Nanobody mutations against a Bacteroidales DUF3127 protein

The target is a DUF3127 domain-containing protein from Bacteroidales, possibly one domain of a longer chain. Its sequence is: MEITGIIKKIYPLQEGTSKSTGNKWKSMEFLLETEDRYPQSACLQLMNDNCTRFEIKEGDKVKVQFDLKAREWDNKAYNTLNAWKVDKVQ

The site lies mostly on beta strands and their adjoining loops, and mixes aromatic, polar and charged side chains. The binder is a 118-residue nanobody, starting from: QVQLVEYGGGSVQAGGYLRLSCVASGSLLSLYIVGWYRQAPGKERELVASIDRAGSTNYADSVKGRFTISRDNAKNTVYLQMNSLKPEDTAVYYCAAFYPGIPDDDYWGQGTQVTVSS

Backbone model:
């Protein structure tokens, strides 16, 4: 899936160790807002090496390619937008 | 790595109050969904209260109006204010933190005992 917009906020890098695999992970989330008449916003997640691969900053206009994933925790569902490609535009 | 430690447990009389704290290190709790759970002897662990990243809260029916969950991001701490305590609130209380983007990775504290005498 694909979305284009302005990076409004980049949240601090998160790190941990997977309970099920023992592998270390990194995650960096950013808020994207579309440039439509009625702007939409999405929180996108970069995982592991992608946290450093794309060198994003607040104010960048980007095209983001992502996958949708959902997880259930304690009888509620939470969406995750996993970004796998970020291209600066303009 | 997120490490969670619960504080504030103890013994009180019915009708009393306690305030539990869940203090995190190694990561920012503000990016996690945080829940308080409790487990009494011989019973299954149950969610008591949760707070999401936007500050939206949820409560078990048994504690609505008596317990309040809150978050202080500056102190990297989530609180559970427990008022009007009842003997059936007696349990070990656990703090748990969940990050939806990472499968099977929720983090748990060791728990703190709350005992309410009649």

Both chains are numbered sequentially, not by an antibody scheme. All structures and changes in binding described here are computed, not measured. Each design is built on, and compared with, the working design, the best one up to that point.

The binder carrying p.Pro100Ile + p.Gly101Gln + p.Ile102Val in CDR3 shows a predicted gain in affinity over the start and becomes the working design. Pro100 rested on target Tyr78, while Ile100 also reaches Arg71 and Trp73. Where glycine offered little, Gln101 lies against target Glu29 and Gln45 and hydrogen bonds to Thr80. Val102 stays on target Trp25 and Met47. Fuller coverage of the strands probably helps, though no one mutation can be credited.

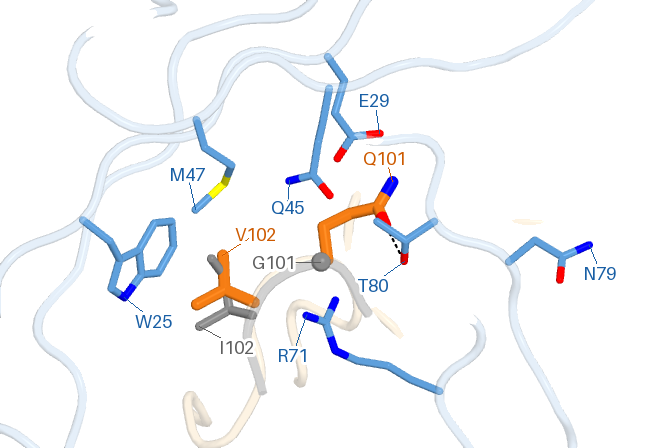
Binder p.Gly101Gln + p.Ile102Val, with old side chains gray, new ones orange, and target residues, including Trp25, Gln45, Met47 and Thr80, blue. Dashes in these pictures mark polar contacts in a single prediction; a bond that most other predictions lack is treated as absent in the text.

As a result of p.Tyr32Arg + p.Ser56Val + p.Tyr99Asp, predicted affinity decreases sharply. No reliable bound structure emerges, so only the old contacts offer clues. Tyr32 in CDR1 and Ser56 in CDR2 hydrogen bonded to target Gln14 and Lys76, respectively. Tyr99 in CDR3 lay against target Gln14 and Trp25 and hydrogen bonded to the target's Ser27 and Glu29, an acid that aspartate might repel.

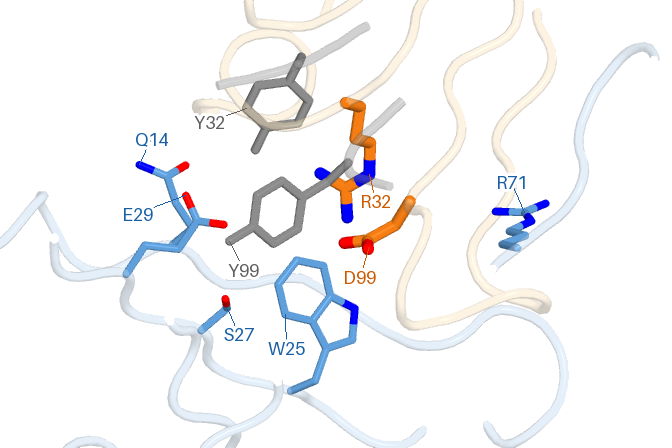
Binder p.Tyr99Asp + p.Tyr32Arg with target Gln14, Trp25, Ser27 and Glu29.

Computed affinity following p.Asp52Trp + p.Ser56Trp + p.Val102Phe turns out far lower. The binder again cannot be placed with confidence. Large rings replace the CDR2 groups that hydrogen bonded to target Tyr78 and Lys76, and the valine on target Trp25 and Met47, so crowding is plausible.

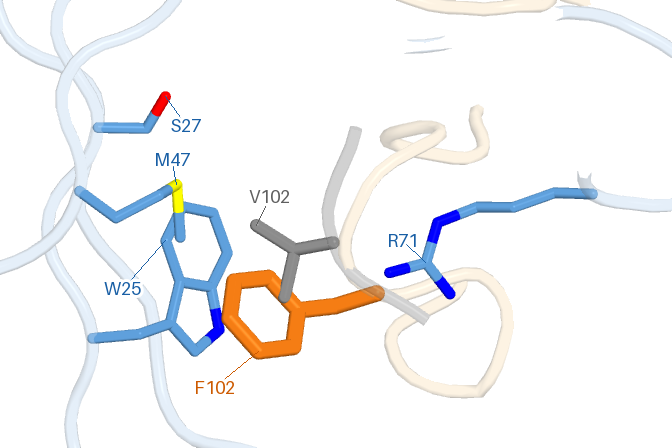
Binder p.Val102Phe with target Trp25, Met47 and Arg71.

Compared with the working design, p.Asp52Lys shows a predicted loss of affinity. Lysine still touches target Tyr78 but loses aspartate's hydrogen bond to it, and binder Ser56 loses its bond to target Lys76. A positive charge probably sits poorly near that lysine.

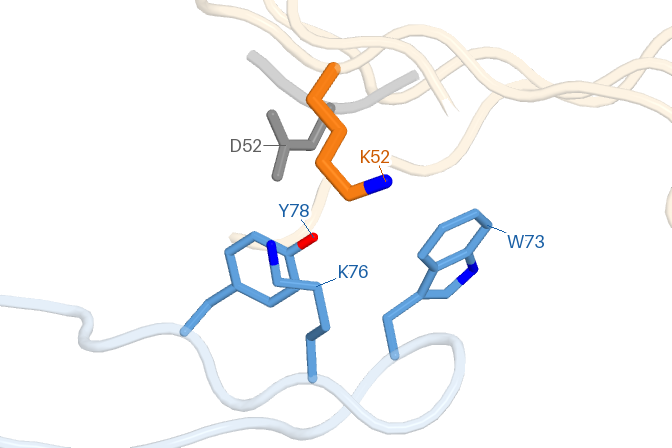
Binder p.Asp52Lys with target Trp73, Lys76 and Tyr78.

With p.Arg53Lys in CDR2, modelled affinity roughly holds, and the working design keeps arginine. Either side chain forms a salt bridge with target Glu29, suggesting that charge matters more here than shape.

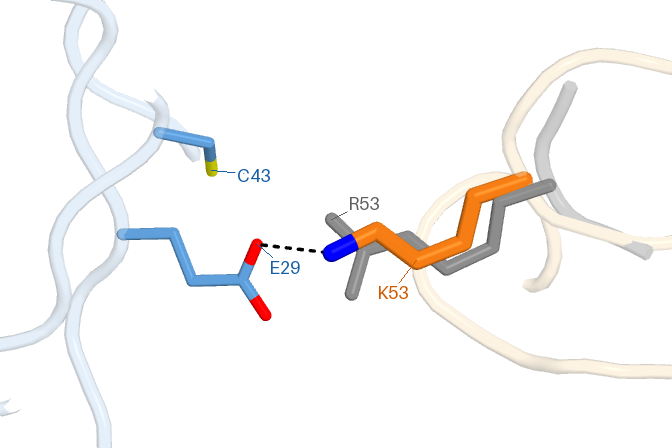
Binder p.Arg53Lys with target Glu29 and Cys43.

Predicted affinity following p.Asp105Trp in CDR3 turns out higher, and the mutation is kept. Tryptophan gives up aspartate's hydrogen bond to target Trp25 but stays against that ring and extends to Gly16. Binder Gln101 also gains a hydrogen bond to target Gln45. The broader contact may account for the gain.

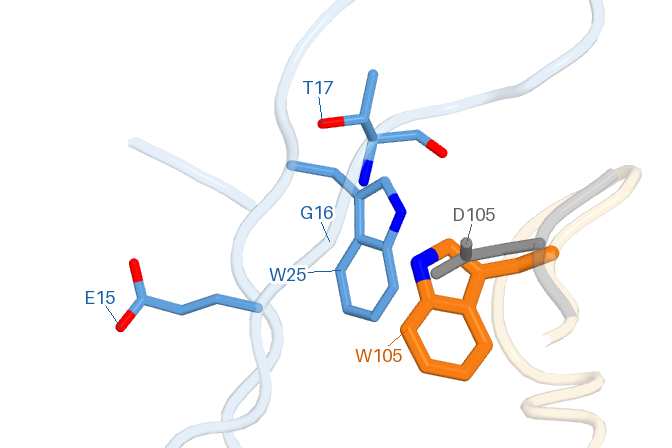
Binder p.Asp105Trp with target Gly16, Thr17 and Trp25.

The design carrying p.Ser27Ala + p.Ser50Thr + p.Arg53Asp + p.Phe98Tyr shows a loss of computed affinity. Binder position 27 only grazes target Gln14 either way, and positions 50 and 98 remain on target Trp73. The charge reversal at 53 is the likeliest cause, since it removes the salt bridge to target Glu29, but it is not tested alone.

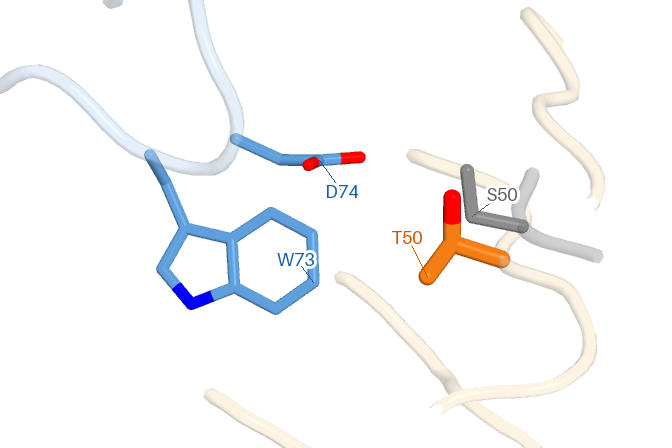
Binder p.Ser50Thr with target Trp73 and Asp74.

As a result of p.Leu28Tyr + p.Ile33Leu + p.Ser50Ile, in CDR1 and CDR2, expected affinity falls steeply. Each position keeps its target partners: Pro12 for 28, Trp73 and Tyr78 for 33, and Trp73 for 50. Elsewhere, binder Leu47 leaves target Trp73, and binder Gln101 loses its backbone hydrogen bond to target Arg71. These shifts do not readily explain so large a drop.

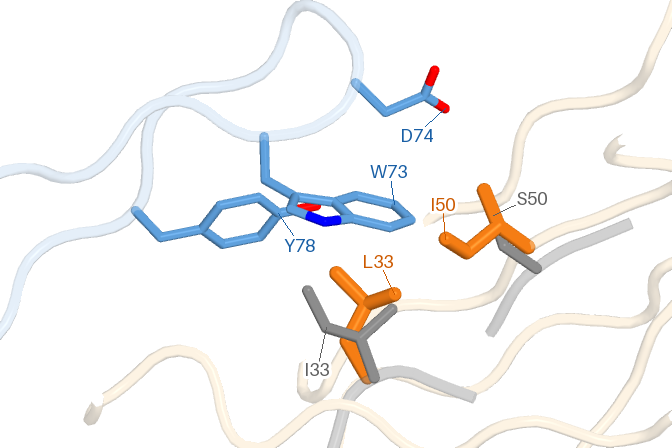
Binder p.Ile33Leu + p.Ser50Ile with target Trp73, Asp74 and Tyr78.

Modelled affinity after p.Arg53His + p.Ser56Asp + p.Tyr99Leu + p.Gln101Glu is much lower. There is no dependable structure to inspect. The mutations remove the arginine and tyrosine that bonded to target Glu29 and put an acid where Gln101 lay beside it, which may turn attraction into repulsion.

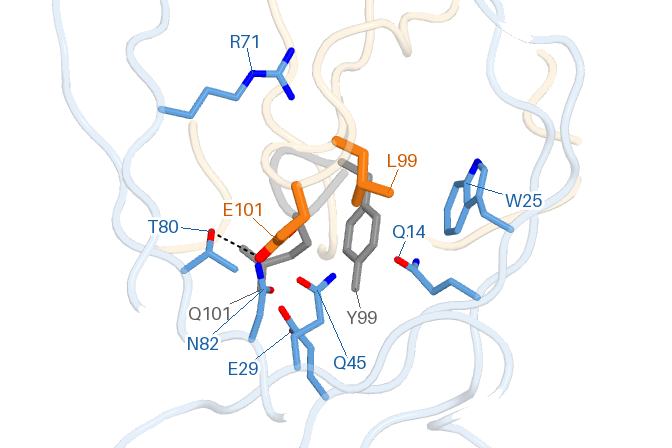
Binder p.Gln101Glu + p.Tyr99Leu with target Trp25, Glu29, Gln45 and Thr80.

Against the working design, p.Tyr32Ser + p.Phe98Ile + p.Gln101Thr + p.Trp105Ile brings a large predicted loss of affinity. The binder's placement is uncertain. Smaller side chains replace those that met target Gln14, Trp73, Gln45 and Trp25, respectively, so several supports may be weakened together.

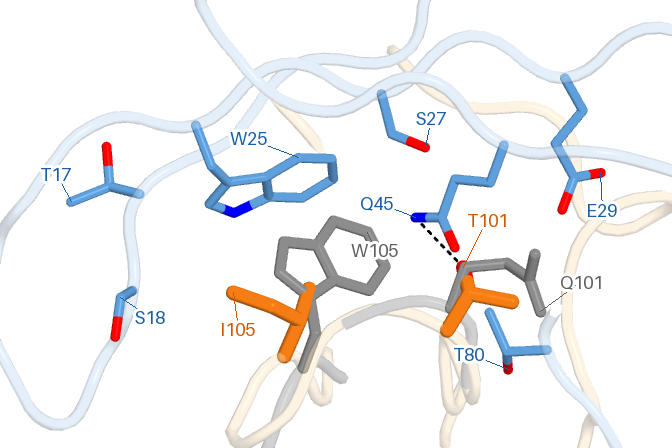
Binder p.Gln101Thr + p.Trp105Ile with target Trp25, Glu29, Gln45 and Thr80.

With p.Ile33Trp + p.Gln101Leu + p.Val102Gln, computed affinity decreases greatly. Trp33 keeps target Trp73 but trades Tyr78 for Asp74. Leu101 covers the same surface as glutamine without its hydrogen bonds to target Gln45 and Arg71, while Gln102 sets a polar amide against target Trp25 and Met47. Polarity seems misplaced at both CDR3 positions.

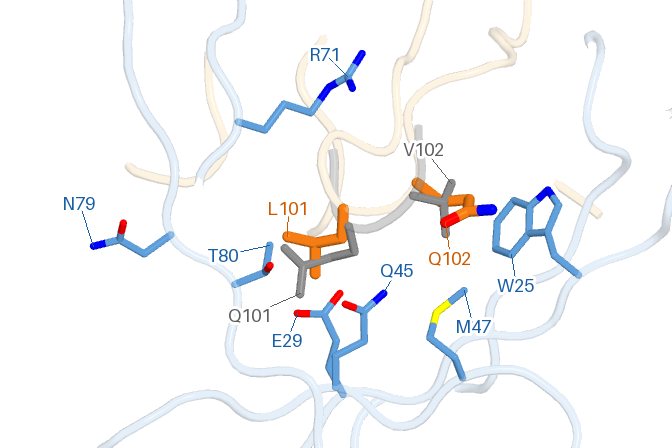
Binder p.Gln101Leu + p.Val102Gln with target Trp25, Gln45, Met47 and Arg71.

Predicted affinity following p.Phe98Ile alone turns out essentially unchanged, and the working design stays as it is. Isoleucine leans on target Trp73 as phenylalanine did, so this CDR3 contact apparently needs no aromatic ring.

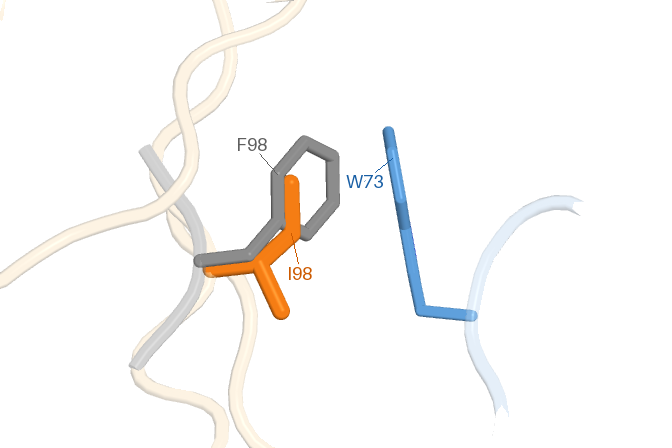
Binder p.Phe98Ile with target Trp73.

The binder carrying p.Val102Tyr shows a loss of modelled affinity. Tyrosine keeps valine's contacts with target Trp25 and Met47 and adds Ser18, but neighboring binder Gln101 loses a hydrogen bond to target Gln45. The ring may be too bulky for the loop to seat well, despite touching more of the target.

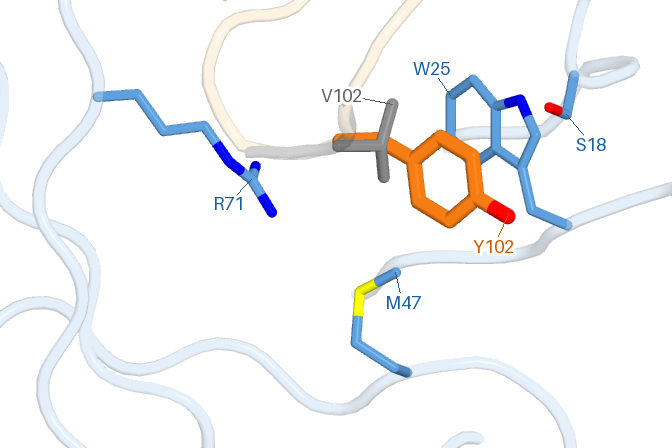
Binder p.Val102Tyr with target Ser18, Trp25 and Met47.

As a result of p.Leu28Val + p.Leu31Arg + p.Tyr99Thr + p.Asp106Ser, predicted affinity drops heavily. No trustworthy complex is obtained. The CDR1 leucines had covered target Tyr11, Pro12 and Gln14, and Asp106 had formed a salt bridge with target Lys19. Threonine is probably too short to replace Tyr99's bonds to target Ser27 and Glu29, though any of these mutations could contribute.

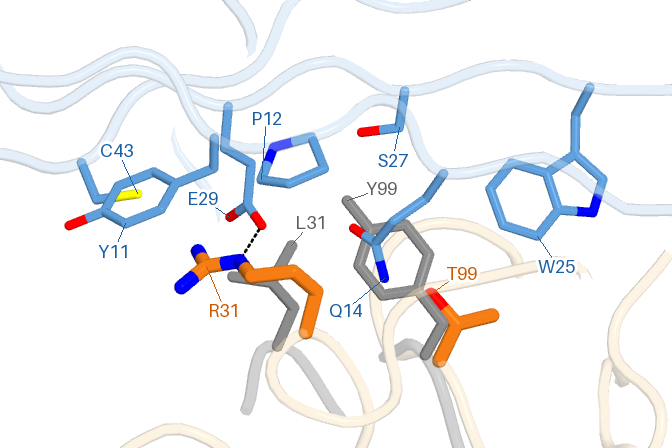
Binder p.Leu31Arg + p.Tyr99Thr with target Tyr11, Gln14, Trp25 and Glu29.

Computed affinity following p.Leu31Met + p.Ile33Asn + p.Phe98Ile + p.Trp105Gly turns out far higher, and all four enter the working design. Met31 keeps target Tyr11 and Gln14 and also reaches Glu29. Asn33 leaves target Tyr78 but, like Ile98, stays on Trp73. Gly105 makes no lasting contact, yet binder Gln1 now meets target Gly16 and Thr17, and binder Tyr37 hydrogen bonds to target Trp73.

Since p.Phe98Ile was neutral alone, the gain presumably comes from the other mutations or the combination. Tryptophan at 105 is evidently dispensable here, so its earlier benefit may have come partly from removing aspartate.

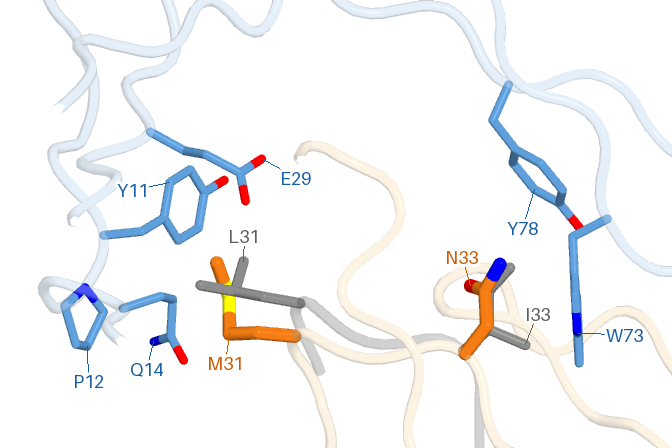
Binder p.Leu31Met + p.Ile33Asn with target Tyr11, Gln14, Glu29, Trp73 and Tyr78.

Compared with this working design, p.Val34Met + p.Asn58Asp + p.Val102Ala + p.Pro103Gly shows a large predicted loss of affinity. In CDR2, Asn58 hydrogen bonded to target Asp74, whereas Asp58 brings a like charge close to it. Ala102 keeps target Trp25 but falls short of Met47. Positions 34 and 103 hardly meet the target before or after. Repulsion and lost packing are plausible causes, and glycine may also loosen CDR3.

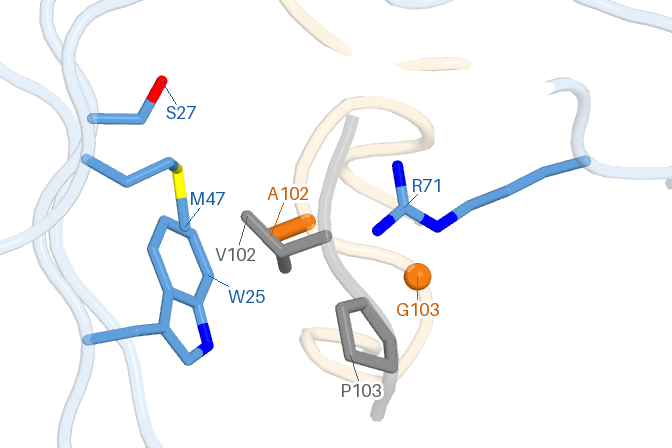
Binder p.Val102Ala + p.Pro103Gly with target Trp25, Met47 and Arg71.

The best design overall carries p.Leu31Met + p.Ile33Asn + p.Phe98Ile + p.Pro100Ile + p.Gly101Gln + p.Ile102Val + p.Asp105Gly. It is predicted to bind far better than the start, with a confidently modelled interface. Its sequence is: QVQLVEYGGGSVQAGGYLRLSCVASGSLLSMYNVGWYRQAPGKERELVASIDRAGSTNYADSVKGRFTISRDNAKNTVYLQMNSLKPEDTAVYYCAAIYIQVPDGDYWGQGTQVTVSS

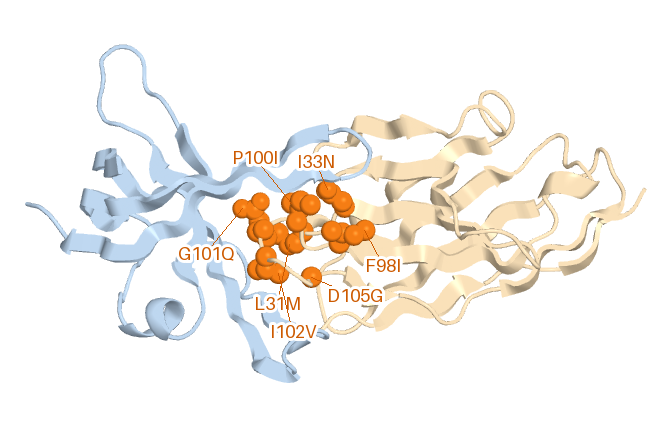
The whole final complex, with the target pale blue, the binder pale orange and side chains that differ from the start as orange spheres.

The predictions favor an interface centered on CDR3: tyrosine at 99 to hydrogen bond with target Ser27 and Glu29, isoleucine at 100 against target Arg71 and Tyr78, glutamine at 101 beside target Gln45 and Thr80, and a compact hydrophobic residue such as valine at 102 on target Trp25 and Met47. Around it, they favor a positive charge at 53 for target Glu29, aspartate at 52 for target Lys76 and Tyr78, and a neutral amide at 58 for target Asp74. Position 98 accepts phenylalanine or isoleucine on target Trp73, while binder Met31, Asn33 and Gly105 are supported as a set.

They disfavor lysine at 52 and tyrosine at 102, each tested alone. On the weaker evidence of combined mutations, they also argue against replacing Tyr99 or Gln101, shrinking Val102, adding bulk to CDR2, and placing acids near target Glu29 or Asp74.